Reshaping a Nanobody Against a Thermus Roadblock/LAMTOR2 Protein

The surface this nanobody covers is helical, with nonpolar side chains and threonines set among charged residues. It belongs to a Roadblock/LAMTOR2 domain-containing protein from Thermus, possibly shown here as a single domain. Every structure is computed, and every judgment about binding derives from those models, with nothing measured.

Target sequence: MVGAEAIEALGREILEALKRRTGAEGEGYVLWGLTPAELITSLTGLAKEVPALVPRLPLYAERIRQGGFTLLVLLVGQEGEVYLVGTEAPLELLPRGVA

Starting nanobody: EVQLVESGGGLVQAGGSLRLSCAASGSISSPNVRGWYRQAPGKQRVVVASIFSDGKTTYSNSVKGRFTISRDNAKNTVYLQMNSLKPEDTAVYYCWLLDSDGNSYWGQGTQVTVSS

Modelled complex:
């Protein structure tokens, strides 16, 4: 999956930049989908395992939907702080089967 | 359109119990997330409990072991069983639904007051 690997690589670069700028220690996550709805499903799936995300679901889901995001990078700190970057992944990086 | 209606709030003495209900109208797309938030006077609204489509639940630390969220999909209803109530549980409780498209729906809120 060349496209998926490229999207993951972009997400890891964003995560590293986020770590540098915030100085936060914590777990990083890269979520993506072919559509904003798929990304939202990935986010709610992660929230089952990362409780700090649950209170943010209303706002983050709204931003994903309204912004058309297909890539979300999260840094969840040890005290439950959450830092994020959302964006639309470039079309050339999408998995095969998408024009 | 999804509409959410809470019921079951009221006045109760410390140590008591209440059960909140949140009925949803219409078809609810899956997967979805349902939950309860509360807002005490002068404070921000915060999550209390959530339940996912597969039945997984989450709770805030302040209510773990005392509150239980559950759902009845045949009735499109979510419940919050609140036991061992404390004065700090006094708040307006709002039910919440997040559908698979990222739309959030909120109830009007139901008042829970716990007297000492």
């Amino acid at each position: 999956m060349v496209g998926a690997e490229a999207i993951e690589a972009l997400g890891r670069e964003i995560l590293e930049a986020l770590k540098r700028r915030t100085g936060a220690e914590g777990e990083g996550y890269v979520l993506w989908g072919l559509t904003p709805a798929e990304l939202i499903t990935s986010l709610t799936g992660l929230a089952k395992e990362v409780p700090a995300l649950v209170p943010r679901l209303p706002l983050y889901a709204e931003r994903i939907r309204q912004g058309g995001f297909t890539l979300l990078v999260l840094l969840v700190g040890q005290e439950g702080e959450v830092y994020l970057v959302g964006t639309e992944a470039p079309l050339e990086l999408l998995p095969r089967g998408v024009a | 359109e999804v509409q959410l209606v809470e019921s079951g709030g009221g006045l109760v003495q410390a140590g008591g119990s209440l059960r909140l209900s949140c009925a949803a109208s219409g078809s609810i797309s899956s997967p979805n997330v349902r939950g309860w938030y509360r807002q005490a006077p002068g404070k921000q609204r915060v999550v209390v409990a959530s339940i996912f489509s597969d039945g997984k639940t989450t709770y805030s630390n302040s209510v773990k072991g005392r509150f239980t969220i559950s759902r009845d999909n045949a009735k499109n209803t979510v419940y919050l069983q609140m036991n061992s109530l404390k004065p700090e549980d006094t708040a307006v409780y709002y039910c919440w639904l997040l559908d698979s498209d990222g739309n959030s729906y909120w109830g009007q809120g139901t008042q829970v007051t716990v007297s000492s």

Numbering is sequential along each chain, without an antibody scheme. Substitutions are always in the nanobody, and each round modifies the working design, the best so far.

1. In CDR3, Asn103 hydrogen-bonds to the target's Arg65, and Ser104 grazes its Pro58. What follows from Asn103 to Tyr and Ser104 to Asn? Result: Predicted affinity increases, and both are kept. Tyr103 lies against Arg65, while Asn104 packs on Pro58 and hydrogen-bonds to its backbone. Aromatic rings pair well with arginine, but either substitution could be responsible.

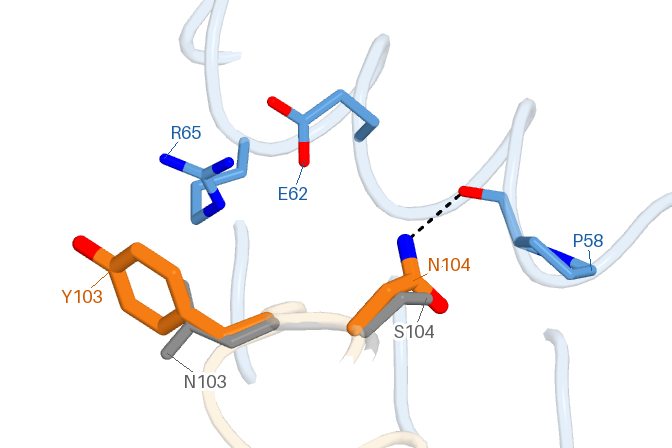
Ser104 to Asn and Asn103 to Tyr near Pro58, Glu62 and Arg65, with old side chains gray, new ones orange and target residues blue. These views use one predicted model apiece and draw its polar contacts as dashes; the text follows the consensus of the predictions, so the two can differ.

2. Phe52 in CDR2 rests on the target's Ala47 and Lys48, and Trp96 in CDR3 on its Leu57 and Pro58. How do Phe52 to Gly and Trp96 to Phe fare? Result: The variant ranks far lower, with no reliable placement. Both substitutions remove nonpolar surface, probably weakening two footholds at once.

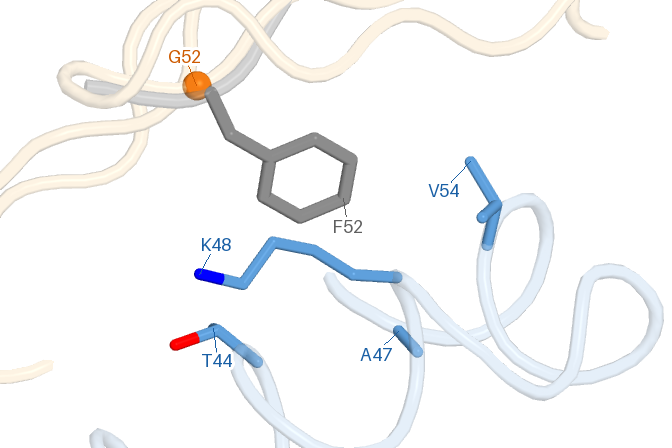
Phe52 to Gly, overlaid on the earlier pose, near target Thr44, Ala47 and Lys48.

3. Leu98 touches the target's Ala61, and Tyr103 its Arg65. What about Leu98 to Phe with Tyr103 to Lys? Result: Predicted affinity decreases sharply. Phe98 additionally reaches target Ile40 and Leu57, but Lys103 hardly meets Arg65, and contacts elsewhere with Thr44 and Pro58 disappear. The larger ring may shift the fit, and lysine shares arginine's charge.

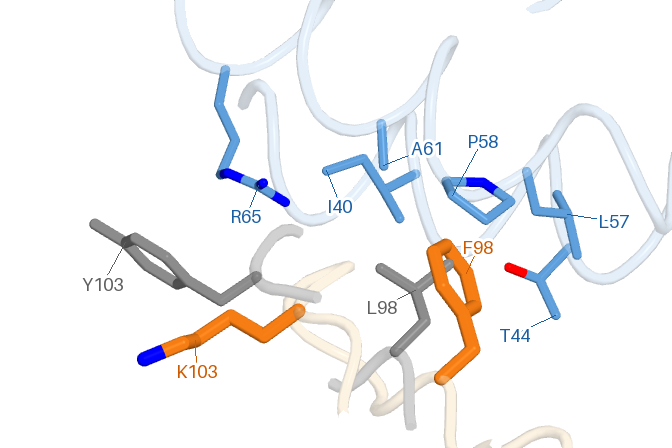
Leu98 to Phe and Tyr103 to Lys near target Ile40, Leu57, Ala61 and Arg65.

4. Phe52 covers target Ala47 and Lys48, while Asn104 grips Pro58. What happens with Phe52 to Tyr and Asn104 to His? Result: The pair scores far below the working design. No trustworthy pose emerges, so contacts cannot show whether the added hydroxyl or the new ring is responsible.

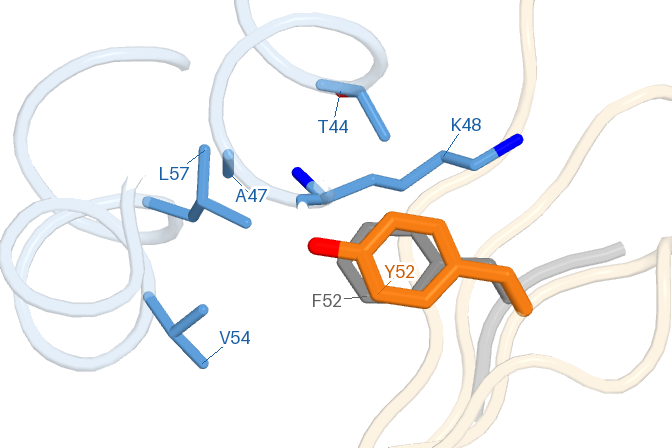
Phe52 to Tyr near target Thr44, Ala47 and Lys48.

5. Ser100 brushes target Ala37 and Thr41, Asp101 brushes Ala37, Ile40 and Arg65, and Gly102's backbone hydrogen-bonds to Arg65. How does CDR3 take Ser100 to Val, Asp101 to Thr and Gly102 to Asn? Result: Together they are predicted to be very harmful. Val100 stays marginal, Thr101 makes no steady contact, and Asn102 meets Ala37 and Ile40 but lacks the Arg65 bond. Losing glycine's flexibility or the negative charge near Arg65 may matter.

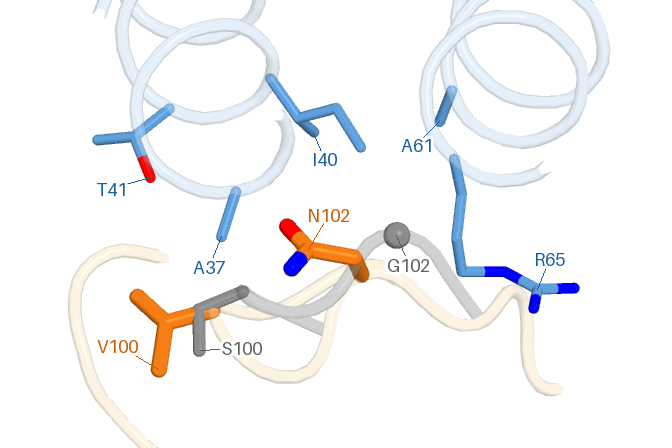
Gly102 to Asn and Ser100 to Val near target Ala37, Ile40, Thr41 and Arg65.

6. Ser50 scarcely reaches target Val54, and Phe52 sits on Ala47 and Lys48. What do Ser50 to Leu and Phe52 to Trp do? Result: This design ranks lower. Leu50 packs against Val54, and Trp52 keeps both partners while hydrogen-bonding to the backbone of target Thr44. These gains leave the decline unexplained.

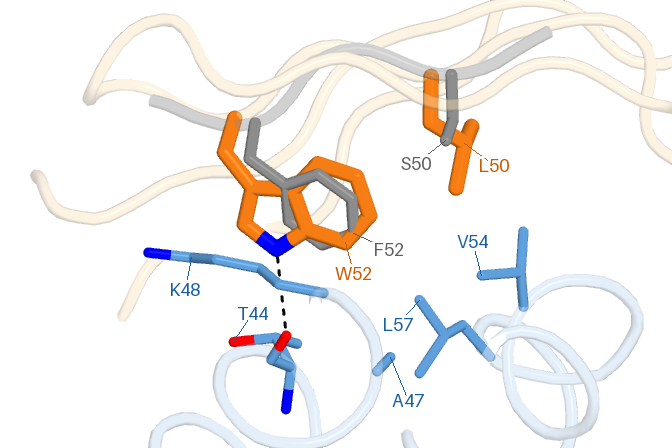
Phe52 to Trp and Ser50 to Leu near target Thr44, Ala47, Lys48 and Val54.

7. Val33 in CDR1 contacts target Thr44, Ser50 skims Val54, and Phe52 meets Ala47 and Lys48. What comes of Val33 to Ile, Ser50 to Thr and Phe52 to Ile? Result: They are predicted to destabilize the complex greatly, and the pose is uncertain. Branched isoleucine may be a poor replacement for the flat ring at 52, although no substitution is isolated.

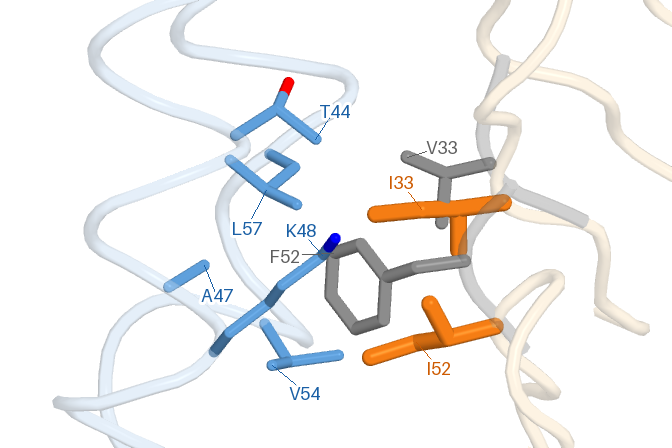
Phe52 to Ile and Val33 to Ile near target Thr44, Ala47, Lys48 and Leu57.

8. Phe52 lies on target Ala47 and Lys48, Asp101 lightly touches Ala37, Ile40 and Arg65, and Tyr103 leans on Arg65. What about Phe52 to Tyr, Asp101 to Asn and Tyr103 to Ile? Result: Predicted affinity decreases steeply. Tyr52 bonds to the target's Thr44 backbone but leaves Ala47, and Asn101 remains peripheral. Ile103 still touches Arg65, yet Gly102's bond to it is lost. That arginine may prefer aromatic and acidic neighbors.

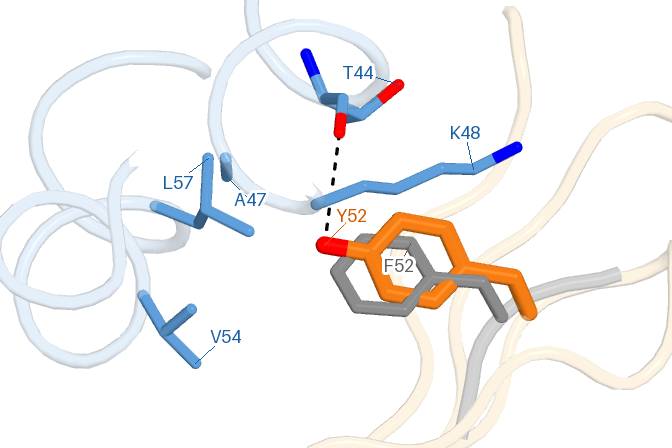
Phe52 to Tyr beside target Thr44, Ala47 and Lys48.

9. Leu98 meets target Ala61, and Tyr103 meets Arg65. How do Leu98 to Phe and Tyr103 to Arg compare? Result: The variant scores far below the working design. Phe98 spreads across target Ile40, Leu57, Pro58 and Ala61, but Arg103 puts positive charge close to Arg65, and Asn104 loses its backbone bond. Repulsion is plausible, though Phe98, shared with round 3, could also be the cause.

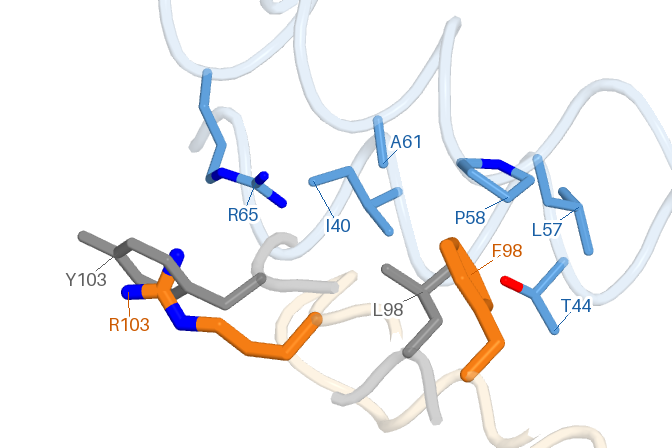
Leu98 to Phe and Tyr103 to Arg near target Ile40, Leu57, Ala61 and Arg65.

10. Phe52 touches target Ala47 and Lys48, Lys56 also touches Lys48, and Thr58 grazes Val54. What follows from Phe52 to Tyr, Lys56 to Arg and Thr58 to Ile? Result: The trio ranks much lower. Arg56 gains a salt bridge to target Glu49 and a bond to the Lys48 backbone, while Ile58 packs on Val54. Tyr52 again engages Thr44 and leaves Ala47, a possible cost, but the mostly added contacts do not explain such a drop.

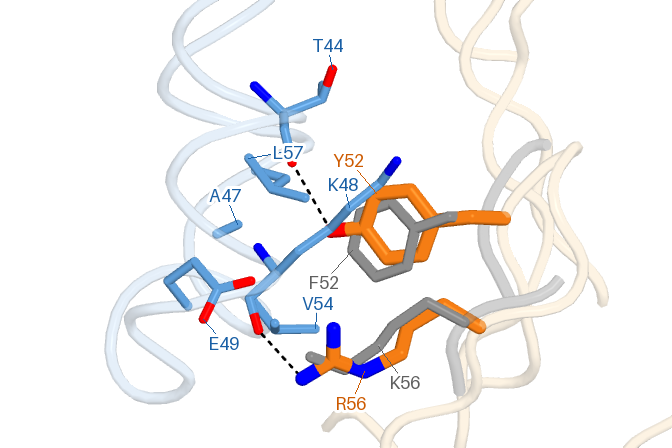
Phe52 to Tyr and Lys56 to Arg near target Thr44, Ala47, Lys48 and Glu49.

11. Asn32 has no steady target partner, while Asn104 packs on target Pro58 and bonds to its backbone. What happens with Asn32 to Leu and Asn104 to Val? Result: The pair is predicted to stabilize the complex and enters the working design. Leu32 takes over target Thr44 from Val33, and Val104 gives up the hydrogen bond while contacting Pro58 and Glu62. The nanobody's Tyr37 now bonds to the target's Pro55 backbone. Added nonpolar packing probably outweighs the lost bond.

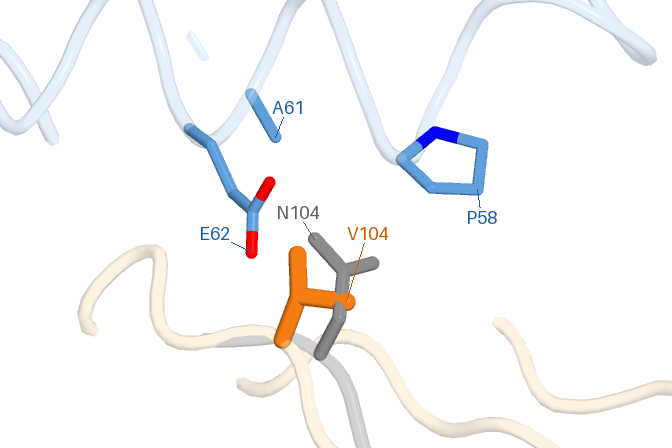
Asn104 to Val near target Pro58, Ala61 and Glu62.

12. Ser50 just brushes target Val54, and Leu98 now rests on Ile40 and Ala61. How do Ser50 to Tyr and Leu98 to His fare? Result: Predicted affinity decreases greatly, and the nanobody cannot be placed with confidence. Tyrosine may crowd position 50, and polar histidine may suit Leu98's nonpolar partners poorly.

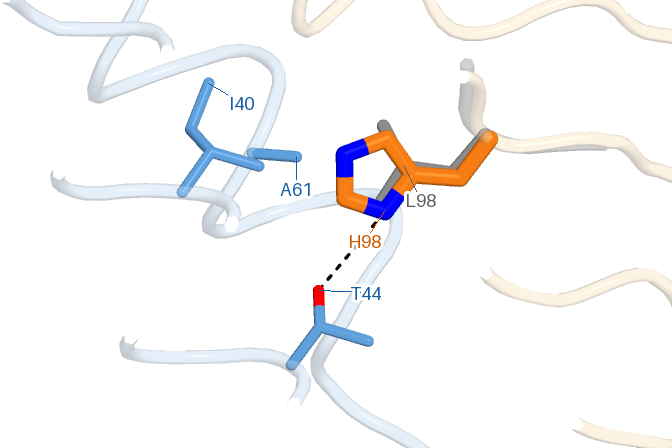
Leu98 to His near target Ile40, Thr44 and Ala61.

13. Val33 lightly contacts target Thr44 and Leu57, as Ser100 does Ala37 and Thr41. What do Val33 to Pro and Ser100 to Ile bring? Result: They are predicted to be very harmful, leaving no dependable pose. Proline restricts the backbone and removes its amide hydrogen, so it may distort CDR1, though Ile100 could contribute.

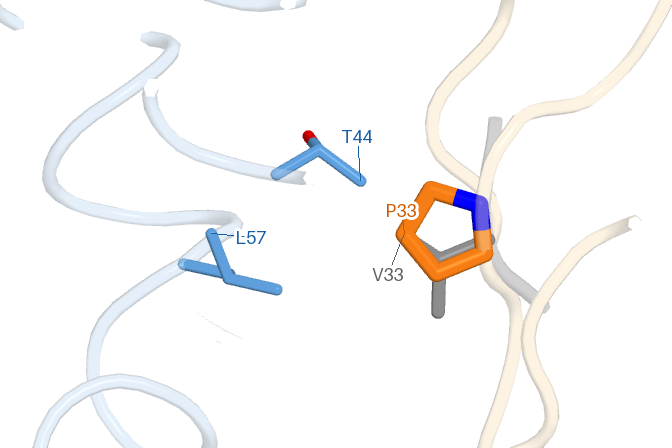
Val33 to Pro near target Thr44 and Leu57.

14. Phe52 now spans target Ala47, Lys48 and Leu57, and Lys56 lies along Lys48. What about Phe52 to Ile with Lys56 to Gln? Result: The design scores far below the working one, and its binding mode is unresolved. Both substitutions alter partners of Lys48, perhaps uncovering the hydrocarbon stem of that side chain.

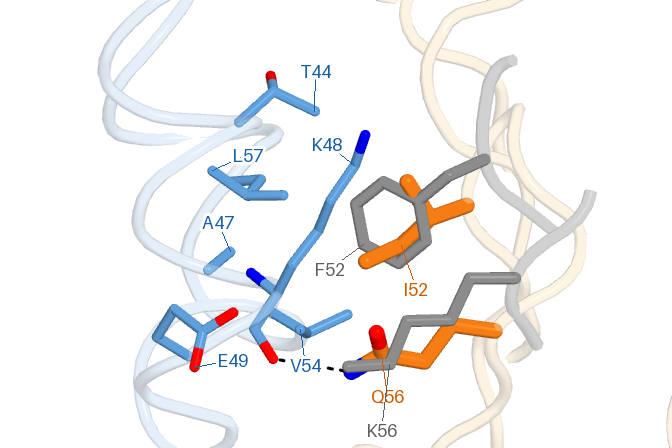
Phe52 to Ile and Lys56 to Gln near target Ala47, Lys48 and Leu57.

15. Leu32 contacts target Thr44, Trp96 contacts Pro58, and Ser100 skims Ala37 and Thr41. What comes of Leu32 to Val, Trp96 to Phe and Ser100 to Gln? Result: The variant ranks far lower and has no convincing pose. Shortening two nonpolar side chains may leave gaps. Phe96 also appears in round 2, but never alone.

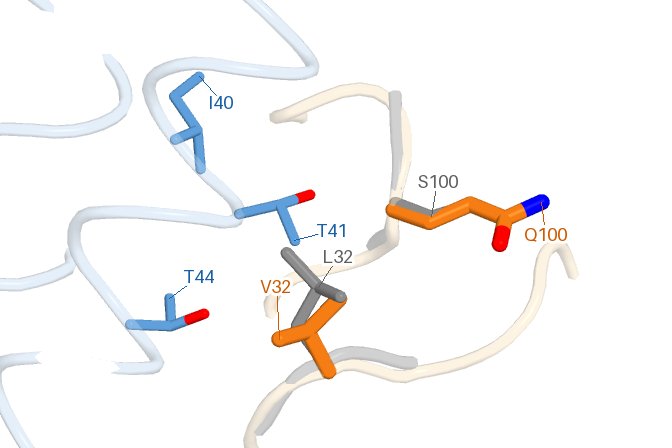
Leu32 to Val and Ser100 to Gln near target Ile40, Thr41 and Thr44.

16. Pro31 makes no steady target contact, Val33 grazes target Thr44 and Leu57, and Thr58 grazes Val54. What follows from Pro31 to Ile, Val33 to Ile and Thr58 to Phe? Result: Predicted affinity increases, and all three are kept. Phe58 covers target Pro51, Val54 and Pro55, Ile33 packs against Thr44 and Leu57, and Leu32 extends to Thr41. Phe52 loses Leu57, and Ile31 stays out of contact. Fuller nonpolar coverage is the likely reason, though the credit cannot be divided.

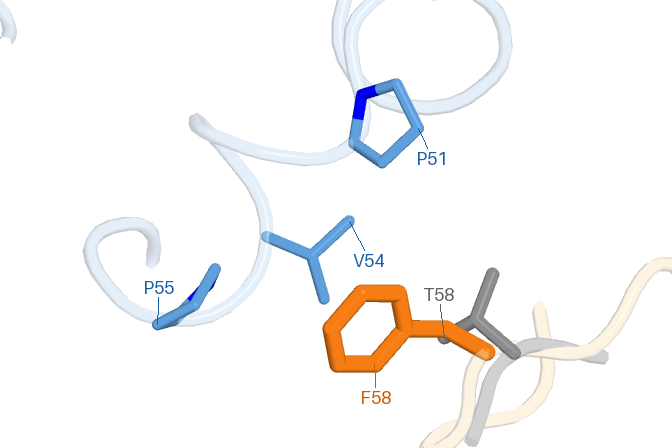
Thr58 to Phe near target Pro51, Val54 and Pro55.

The round 16 design is the best overall, ranking far higher than the start, with a confidently predicted interface. It carries Ile31, Leu32, Ile33, Phe58, Tyr103 and Val104.

Final nanobody: EVQLVESGGGLVQAGGSLRLSCAASGSISSILIRGWYRQAPGKQRVVVASIFSDGKTFYSNSVKGRFTISRDNAKNTVYLQMNSLKPEDTAVYYCWLLDSDGYVYWGQGTQVTVSS

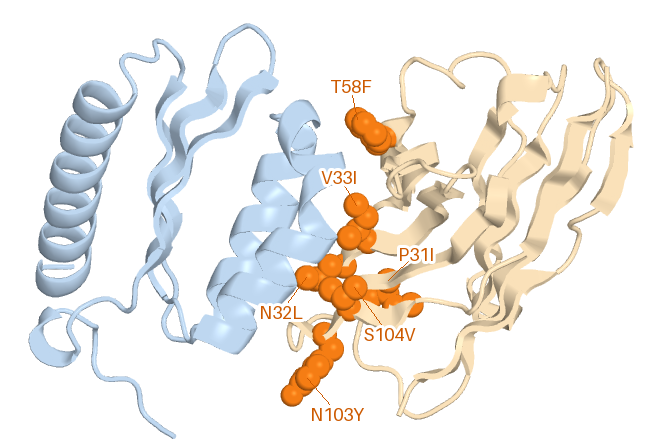
The final complex, with the target pale blue, the nanobody pale orange and side chains differing from the start as orange spheres.

What does this target want? The predictions favor broad nonpolar coverage, with the caution that every substitution is tried in combination. Aliphatic side chains at nanobody positions 32, 33 and 98 cover the target's Ile40, Thr41, Thr44, Leu57 and Ala61. The proline-rich stretch from target Pro51 to Pro58 takes rings and nonpolar groups from the nanobody's Tyr37, Val47, Phe58, Trp96, Val104 and Trp106.

At the charged sites, the models favor Phe52 and Lys56 against target Lys48, with Asp54 supplying a salt bridge, and Tyr103 and the Gly102 backbone against target Arg65.

They disfavor variants that replace Phe52, Leu98 or Ser50, shrink Trp96, put proline at 33, rework positions 100 to 102, or place positive charge at 103. Extra hydrogen bonds or contacts alone do not ensure higher predicted affinity.